User: The target is a GNAT family acetyltransferase from Clostridia. Where does the 91-residue minibinder sit on it?

Target: MAMIDPNGIMPLNFFKYKGVYTGQHNGMRYMLKQTGEKPDLKLSACVWRGPYASCAVKEEDKTTEIFELTEDGRLAAVEWIRQQYESRLDYWKAAPSIKDAVPIVHE

Starting binder: GMSQKELEKLLRKLLPGLTKKEAKKFAKLFIKFLAKAKSAKEALKYKMILANELKKVVKKSFTKKQKKKAKSIQGFEDKSGGVEAIFEAMN

Backbone model:
């Protein structure tokens, strides 16, 4: 299987209808979602170190990039996520394992 | 990898409102779908099915505190619900 394969990520229409998709790869978690306001809706790609979900991670610990809400934009967003993974391998590998994660009540 | 029993324990840890019966059911499903997927697209399909089924149980039977704990790992505001993290732990 290709690492972070665009065929393993929801299609463009999912995001056009306000779908939010998350995934992970070897300690890196990521989120794709629609952002902005009509008529200038965009696709947001965000990465952060696991094991916690986006809601439990500070904004300063996330890296975000904005893409066009088009199929070319979706493919570019996935490629950007792959590049984020490859550019910081040691950082992602240092993430605590989900096996050792303790669920928390966060604010 | 991870045995069925280890996965059951992990599921009840991450999803503290699951019963033993529910954890066994989901553990079997995770193992089945991991083995069955032949492509990235098929794996996505199975992950979304699992995420939806987990959300139903969480919505129906977890307390407010248990929902918050589950959300910290799973997220649940998205369709995939952190089930990819569970699949990764199985490798």
């Amino acid at each position: 299987m290709a690492m972070i394969d665009p065929n393993g990520i929801m299609p463009l229409n999912f995001f056009k209808y306000k779908g939010v998709y998350t995934g992970q790869h070897n300690g890196m978690r990521y989120m794709l979602k629609q952002t902005g306001e009509k008529p200038d809706l965009k696709l947001s790609a965000c990465v952060w170190r696991g094991p916690y979900a986006s809601c439990a991670v500070k904004e300063e610990d996330k890296t975000t990039e904005i893409f066009e809400l088009t199929e070319d934009g979706r493919l570019a967003a996935v490629e950007w996520i792959r590049q984020q993974y490859e550019s910081r391998l040691d950082y992602w590998k240092a993430a605590p394992s989900i096996k050792d994660a303790v669920p928390i009540v966060h604010e | 990898g991870m045995s069925q029993k280890e996965l059951e324990k992990l599921l009840r840890k991450l999803l503290p409102g699951l019963t033993k019966k529910e954890a066994k059911k989901f553990a079997k499903l995770f193992i089945k779908f991991l083995a069955k997927a032949k492509s990235a697209k098929e794996a996505l399909k199975y992950k979304m099915i699992l995420a939806n089924e987990l959300k139903k149980v969480v919505k129906k039977s977890f307390t407010k505190k248990q929902k918050k704990k589950a959300k910290s790992i799973q997220g649940f505001e998205d369709k995939s619900g952190g089930v990819e993290a569970i699949f990764e732990a199985m490798n």

Advisor: It covers the target's strand around Thr22, the helix at Ile98, and loops carrying Met10, Tyr52 and Pro103. All structures and effects here come from comparing computed models, not from measurements. Mutations are always in the binder, and each round starts from, and is judged against, the best design so far.

User: What does Ser80His/Glu88Ser do?

Advisor: Predicted affinity holds steady. Position 80 trades a hydrogen bond to the target's Thr22 backbone for contact with Phe14. The shorter Ser88 still touches target Gln24 but loses the glutamate's hydrogen bonds. The starting design stays.

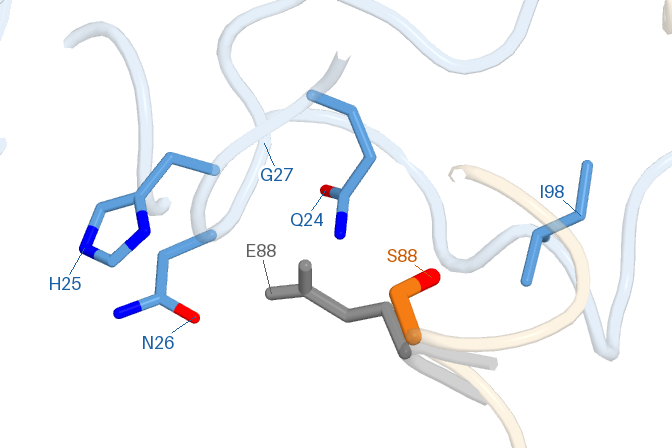
Glu88Ser, with the old side chain in gray, the new in orange, and target residues including Gln24, His25 and Asn26 in blue. Each close-up shows one of several predicted models, with close polar atoms joined by dashes; the text goes by what most predictions agree on, which may be fewer bonds.

User: And Lys41Glu/Glu88Gln?

Advisor: Computed binding is about the same, so neither is kept. Gln88 preserves hydrogen bonds to target Gln24 and Asn26, suggesting that they need no charge. Position 41 only grazes target Asn7 either way.

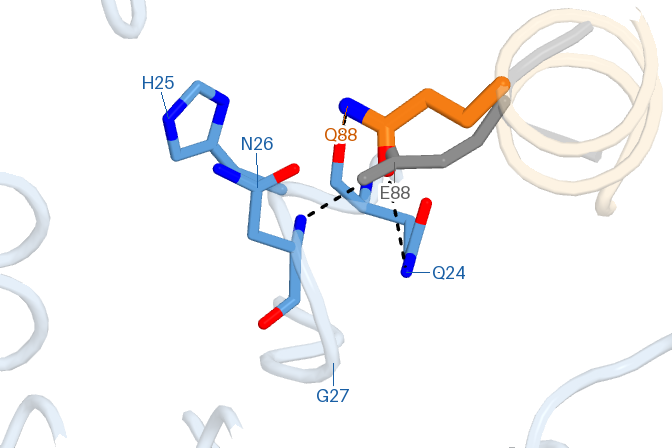
Glu88Gln beside target Gln24, His25 and Asn26.

User: What about Leu44Tyr/Lys71Phe?

Advisor: Predicted affinity falls. Leu44 nestles against target Gly8, Ile9, Met10 and Tyr21; tyrosine reaches Phe14 but leaves Gly8 and Ile9, perhaps because its ring fits that loop poorly. Phe71 also loosens contact with target Cys55, so either mutation could be responsible.

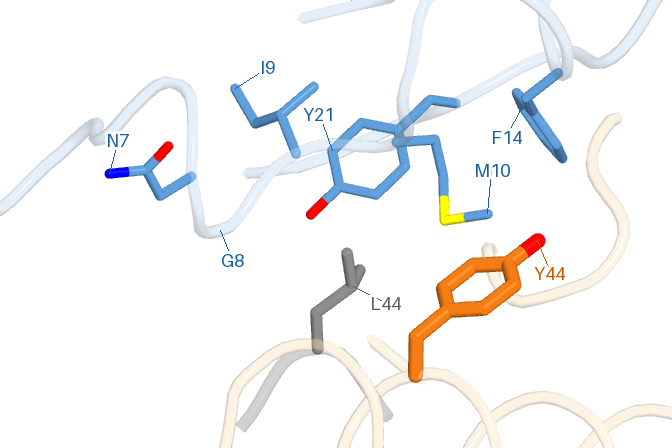
Leu44Tyr among target Gly8, Ile9, Met10, Phe14 and Tyr21.

User: How does Leu14Ile/Ile73Gln fare?

Advisor: Computed binding goes down sharply. Both original side chains lie against target Ile98, and Ile73 also meets Tyr52 and Pro103. Polar glutamine may suit that greasy patch badly, but the variant cannot be placed reliably, so its contacts are unknown.

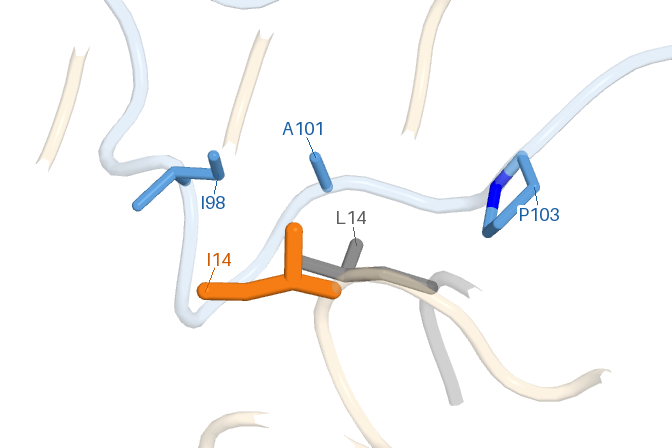
Leu14Ile, laid onto the earlier design's pose, near target Ile98, Ala101 and Pro103.

User: What happens with Ala40Pro/Lys68Glu?

Advisor: Predicted affinity is essentially unchanged. Proline rests on target Asp5 and Asn7 as alanine does, while Glu68 only skims target Val105, where lysine makes fuller contact.

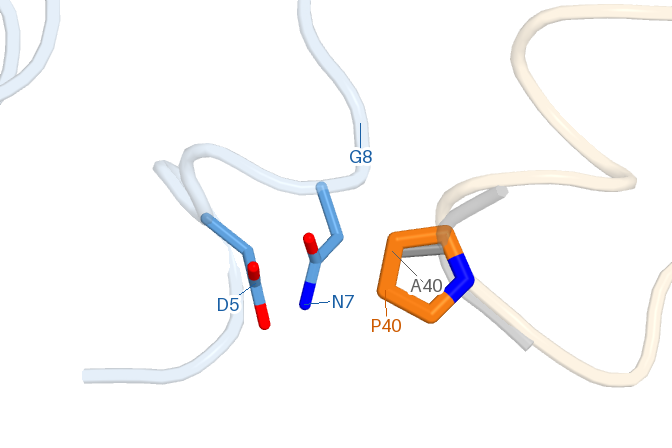
Ala40Pro next to target Asp5, Asn7 and Gly8.

User: And Leu10Asp/Lys71Ile?

Advisor: There is a large fall in predicted affinity. Position 10 loses its faint contact with target Ile98, and position 71 draws back from target Cys55. Binder Ile73 also leaves Ile98. A carboxylate near this hydrophobic patch may be costly, though its effect is not isolated.

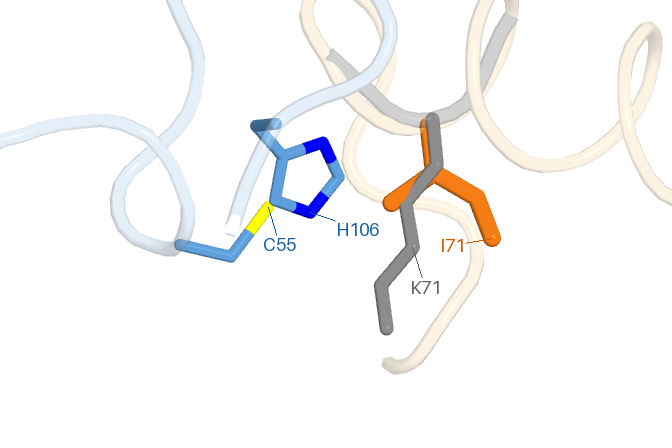
Lys71Ile near target Cys55 and His106.

User: What comes of Lys69Tyr/Ile73Leu?

Advisor: Computed binding goes down. Leu73 retains the backbone hydrogen bond to target Arg29 and contact with Tyr52, but exchanges Ile98 and Pro103 for Ala101. Tyr69 gives up most of lysine's packing against target Pro103 and Val105. Thinner coverage of this loop is a plausible cause.

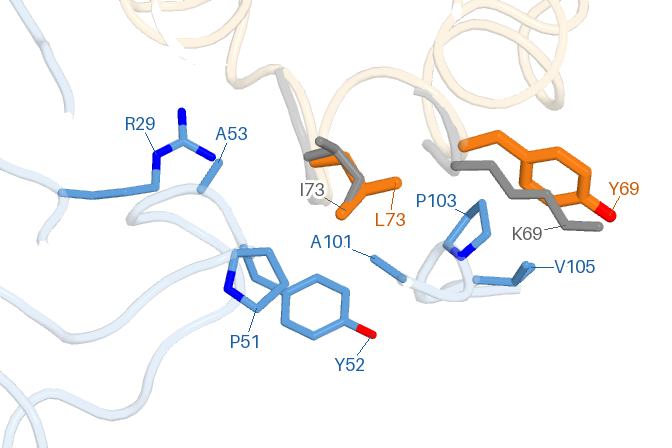
Lys69Tyr/Ile73Leu with target Arg29, Tyr52, Ala101, Pro103 and Val105.

User: How about Ala40Phe/Ile73Tyr?

Advisor: Predicted affinity stays level. Tyr73 maintains contact with target Tyr52, Ile98 and Pro103 and adds a hydrogen bond to the Ala101 backbone, while Phe40 reaches target Met1. Binder Lys65 and Lys68 lose target Val105, possibly offsetting those additions.

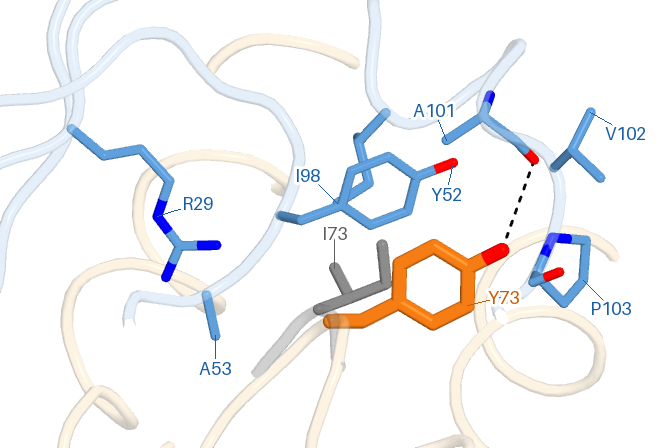
Ile73Tyr among target Tyr52, Ile98, Ala101 and Pro103.

User: What does Ser72Ile/Ser80Ile do?

Advisor: Computed binding drops steeply. Ser72 hydrogen-bonds to the target backbone at Ala53 and Ile104, and Ser80 does so at Thr22. All these bonds vanish. Ile72 instead meets target Val105, and Ile80 meets Tyr52 and Ile104, suggesting that the added bulk displaces the binder.

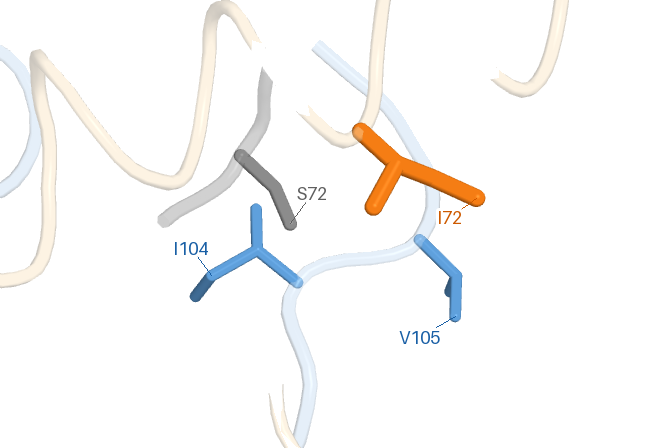
Ser72Ile by target Ile104 and Val105, with the old binder laid onto the new pose.

User: And Lys13Asn/Gly82Ser?

Advisor: Predicted affinity hardly moves. Asn13 keeps the hydrogen bond to the target's Ala101 backbone but not to Lys99. Ser82 gains a bond to target Thr22 as binder Asp78 loses its own, which looks like an even exchange.

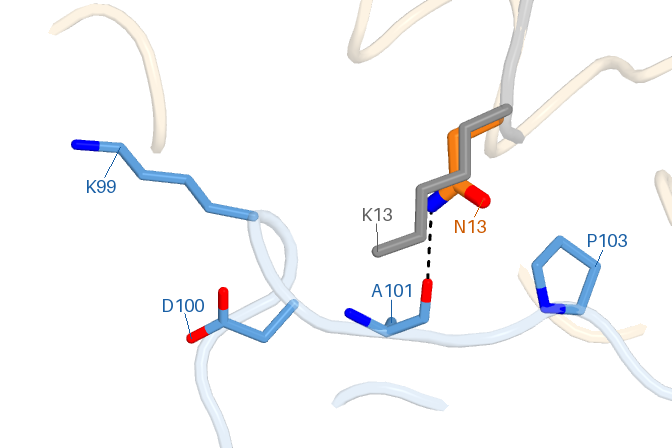
Lys13Asn beside target Lys99, Asp100 and Ala101.

User: What about Lys71Asp/Ala89Glu?

Advisor: Computed binding remains about the same. Where alanine simply touches target Lys99, Glu89 forms a salt bridge with it and hydrogen-bonds to Ser97. Asp71 eases off target Cys55. The new polar bonds may only repay the cost of shedding water.

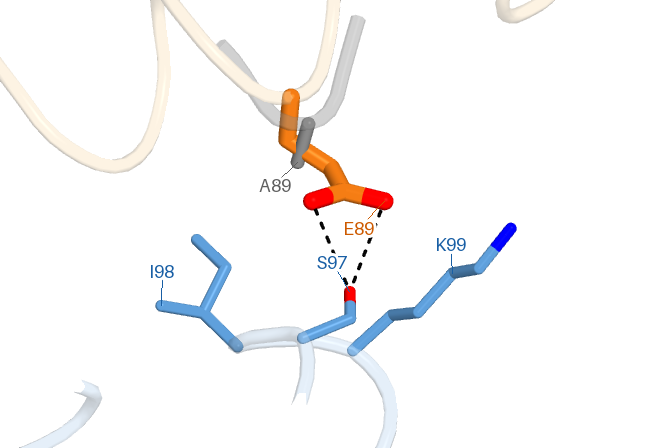
Ala89Glu with target Ser97, Ile98 and Lys99.

User: How does Leu14Phe/Ala85Arg turn out?

Advisor: Predicted affinity falls a long way. Both residues keep target Ile98 and reach further, but Arg85 brings its positive charge close to target Arg29, which loses its hydrogen bond to the binder's Ile73 backbone. Repulsion is a likely cause, though crowding by Phe14 could contribute.

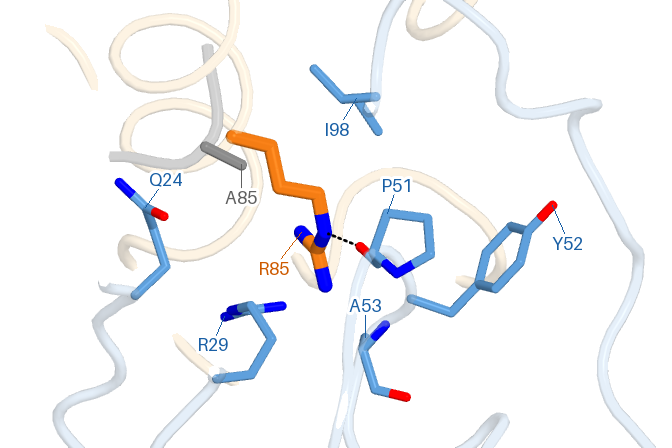
Ala85Arg near target Arg29, Ala53 and Ile98.

User: And Ser72Val/Ile86Arg?

Advisor: Computed binding goes far down, and the starting design still stands. No dependable placement emerges, so any reason is tentative. Valine lacks the hydroxyl that Ser72 offers the target's Ile104 backbone, and arginine puts a charge where Ile86 brushes target Ile98.

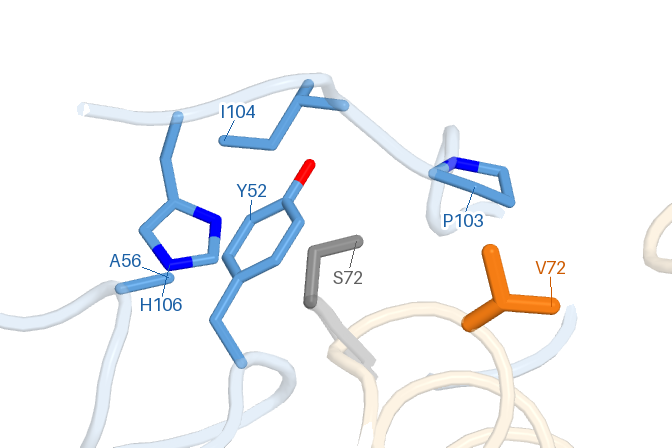
Ser72Val, laid onto the earlier design's pose, near target Tyr52, Pro103 and Ile104.

User: What happens with Ile73Val/Gln74Phe?

Advisor: Predicted affinity rises, making this the best design so far. Valine, branched like isoleucine, keeps target Tyr52, Ile98 and Pro103 and the backbone bond to Arg29. Phe74, like glutamine, only grazes target Arg29 and Ala53. The contacts do not explain the gain.

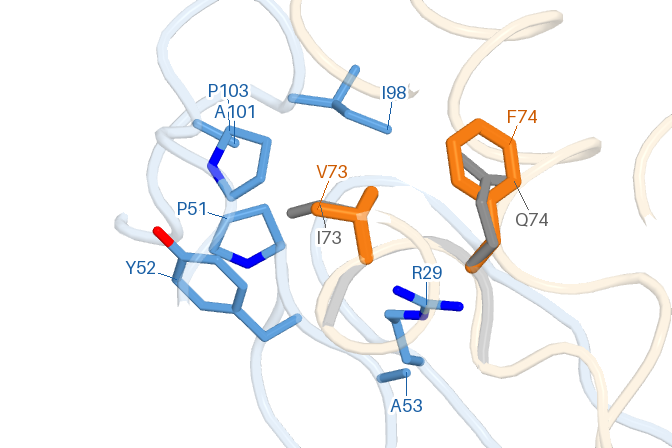
Ile73Val/Gln74Phe with target Arg29, Tyr52, Ala53, Ile98 and Pro103.

User: What does Lys13Val/Lys47Trp do on that background?

Advisor: Computed binding goes down heavily, and the pair is dropped. Valine's side chain cannot replace lysine's hydrogen bond to the target's Lys99 backbone, and Trp47 makes only glancing contact with target Tyr21. Binder Gly81 and Glu84 also lose bonds to the target strand, hinting at a wider disturbance.

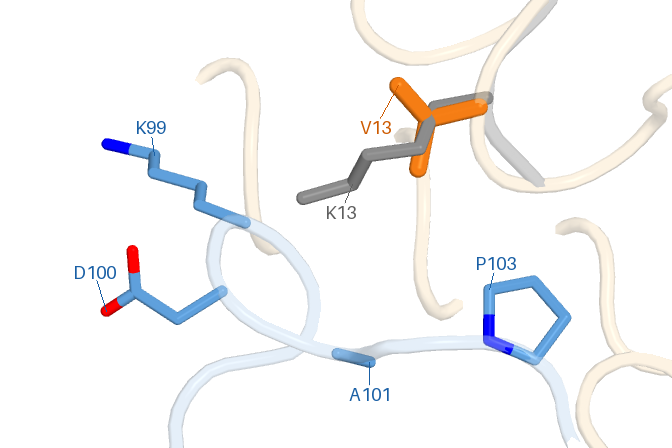
Lys13Val beside target Lys99, Ala101 and Pro103.

User: How about Ala40Lys/Phe76Pro?

Advisor: Computed binding goes up, and both are carried forward. Pro76 settles against target Cys55, whereas phenylalanine has no lasting contact. Lys40 stays on target Asp5 and Asn7, and binder Asp78 gains a hydrogen bond to the target's Thr22 backbone. Proline may stiffen the binder's loop, and lysine may complement Asp5, but their effects cannot be separated.

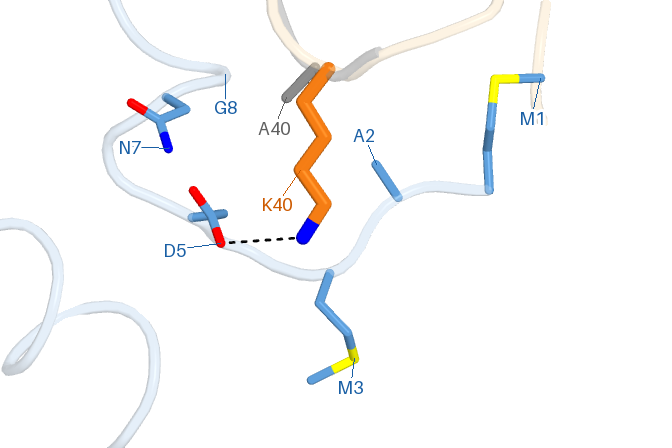
Ala40Lys near target Met3, Asp5 and Asn7.

User: And Lys71Tyr/Lys79Met?

Advisor: Predicted affinity rises, so both join the best design so far. Before and after, position 71 just brushes target Ala53 and Cys55, and position 79 target Thr22. Binder Glu77 gains contact with target Val20, but otherwise the contacts offer little explanation.

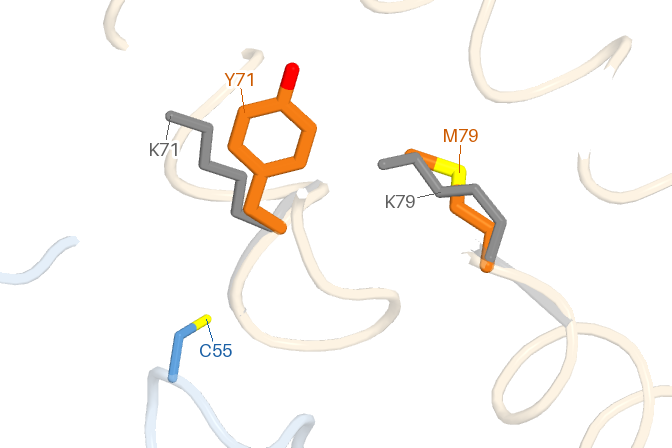
Lys71Tyr/Lys79Met with target Cys55.

User: What comes of Asp78Glu/Gly81Ser?

Advisor: Predicted affinity falls, and neither is kept. The longer Glu78 reaches target Met31 but loses Tyr21 and aspartate's side-chain hydrogen bonds to Thr22. Ser81 adds bonds to target Thr22 and Arg29, while binder Met48 leaves target Met10. The original fit may matter more than added bonds.

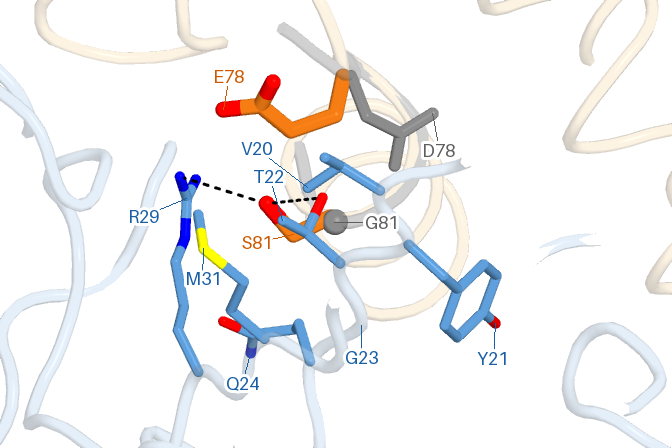
Asp78Glu/Gly81Ser along target Val20, Tyr21, Thr22, Arg29 and Met31.

User: What about Ile86Leu/Ala89Leu?

Advisor: Computed binding shows no real change, so the pair is set aside. Both leucines now press against target Ile98, but binder Met2 loses target Lys99 and binder Lys40 loses target Asn7, perhaps cancelling any benefit.

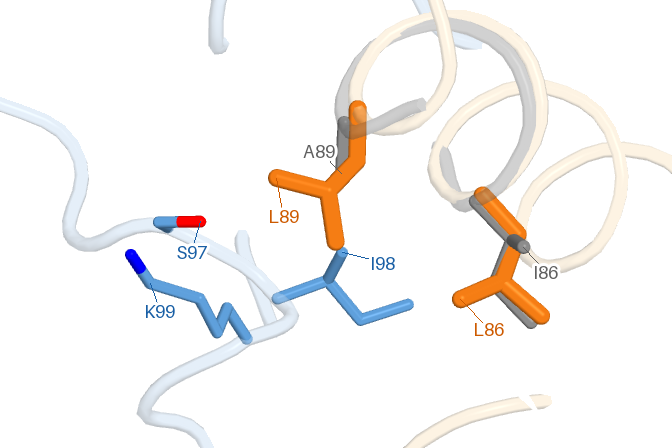
Ile86Leu/Ala89Leu beside target Ser97, Ile98 and Lys99.

User: Which design is best overall?

Advisor: The one carrying Ala40Lys/Lys71Tyr/Ile73Val/Gln74Phe/Phe76Pro/Lys79Met. Its predicted affinity is far above the start's, and its interface is modelled with confidence.

Final binder: GMSQKELEKLLRKLLPGLTKKEAKKFAKLFIKFLAKAKSKKEALKYKMILANELKKVVKKSFTKKQKKKAYSVFGPEDMSGGVEAIFEAMN

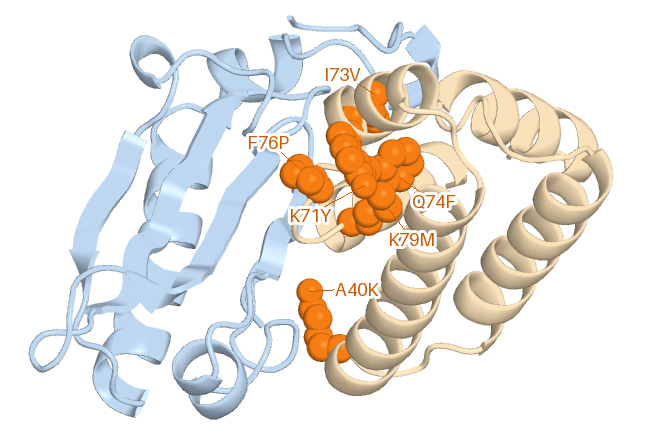
The final complex, with the target in pale blue, the binder in pale orange and the mutated side chains as orange spheres.

User: So what does this target want from a binder?

Advisor: Since the mutations come in pairs, preferences at single positions are inferences. The predictions favor hydrophobic cover of target Tyr52, Ile98 and Pro103, supplied by binder Leu14 and Val73; isoleucine or tyrosine at 73 also spans that patch. Binder Leu44 and Met48 cover another around target Met10 and Tyr21.

They also favor preserving the binder's hydrogen bonds to the target backbone: a donor at 13, a small serine at 72, and Asp78 with Gly81 against target Thr22. Lysine at 40 with proline at 76 is favored, as is tyrosine at 71 with methionine at 79, and Phe74 alongside Val73. Positions 40, 88 and 89 tolerate varied side chains.

The changes to avoid are branched hydrophobic residues at 72, valine at 13, new charges at 10 or 86 beside target Ile98, and a positive charge at 85 next to target Arg29.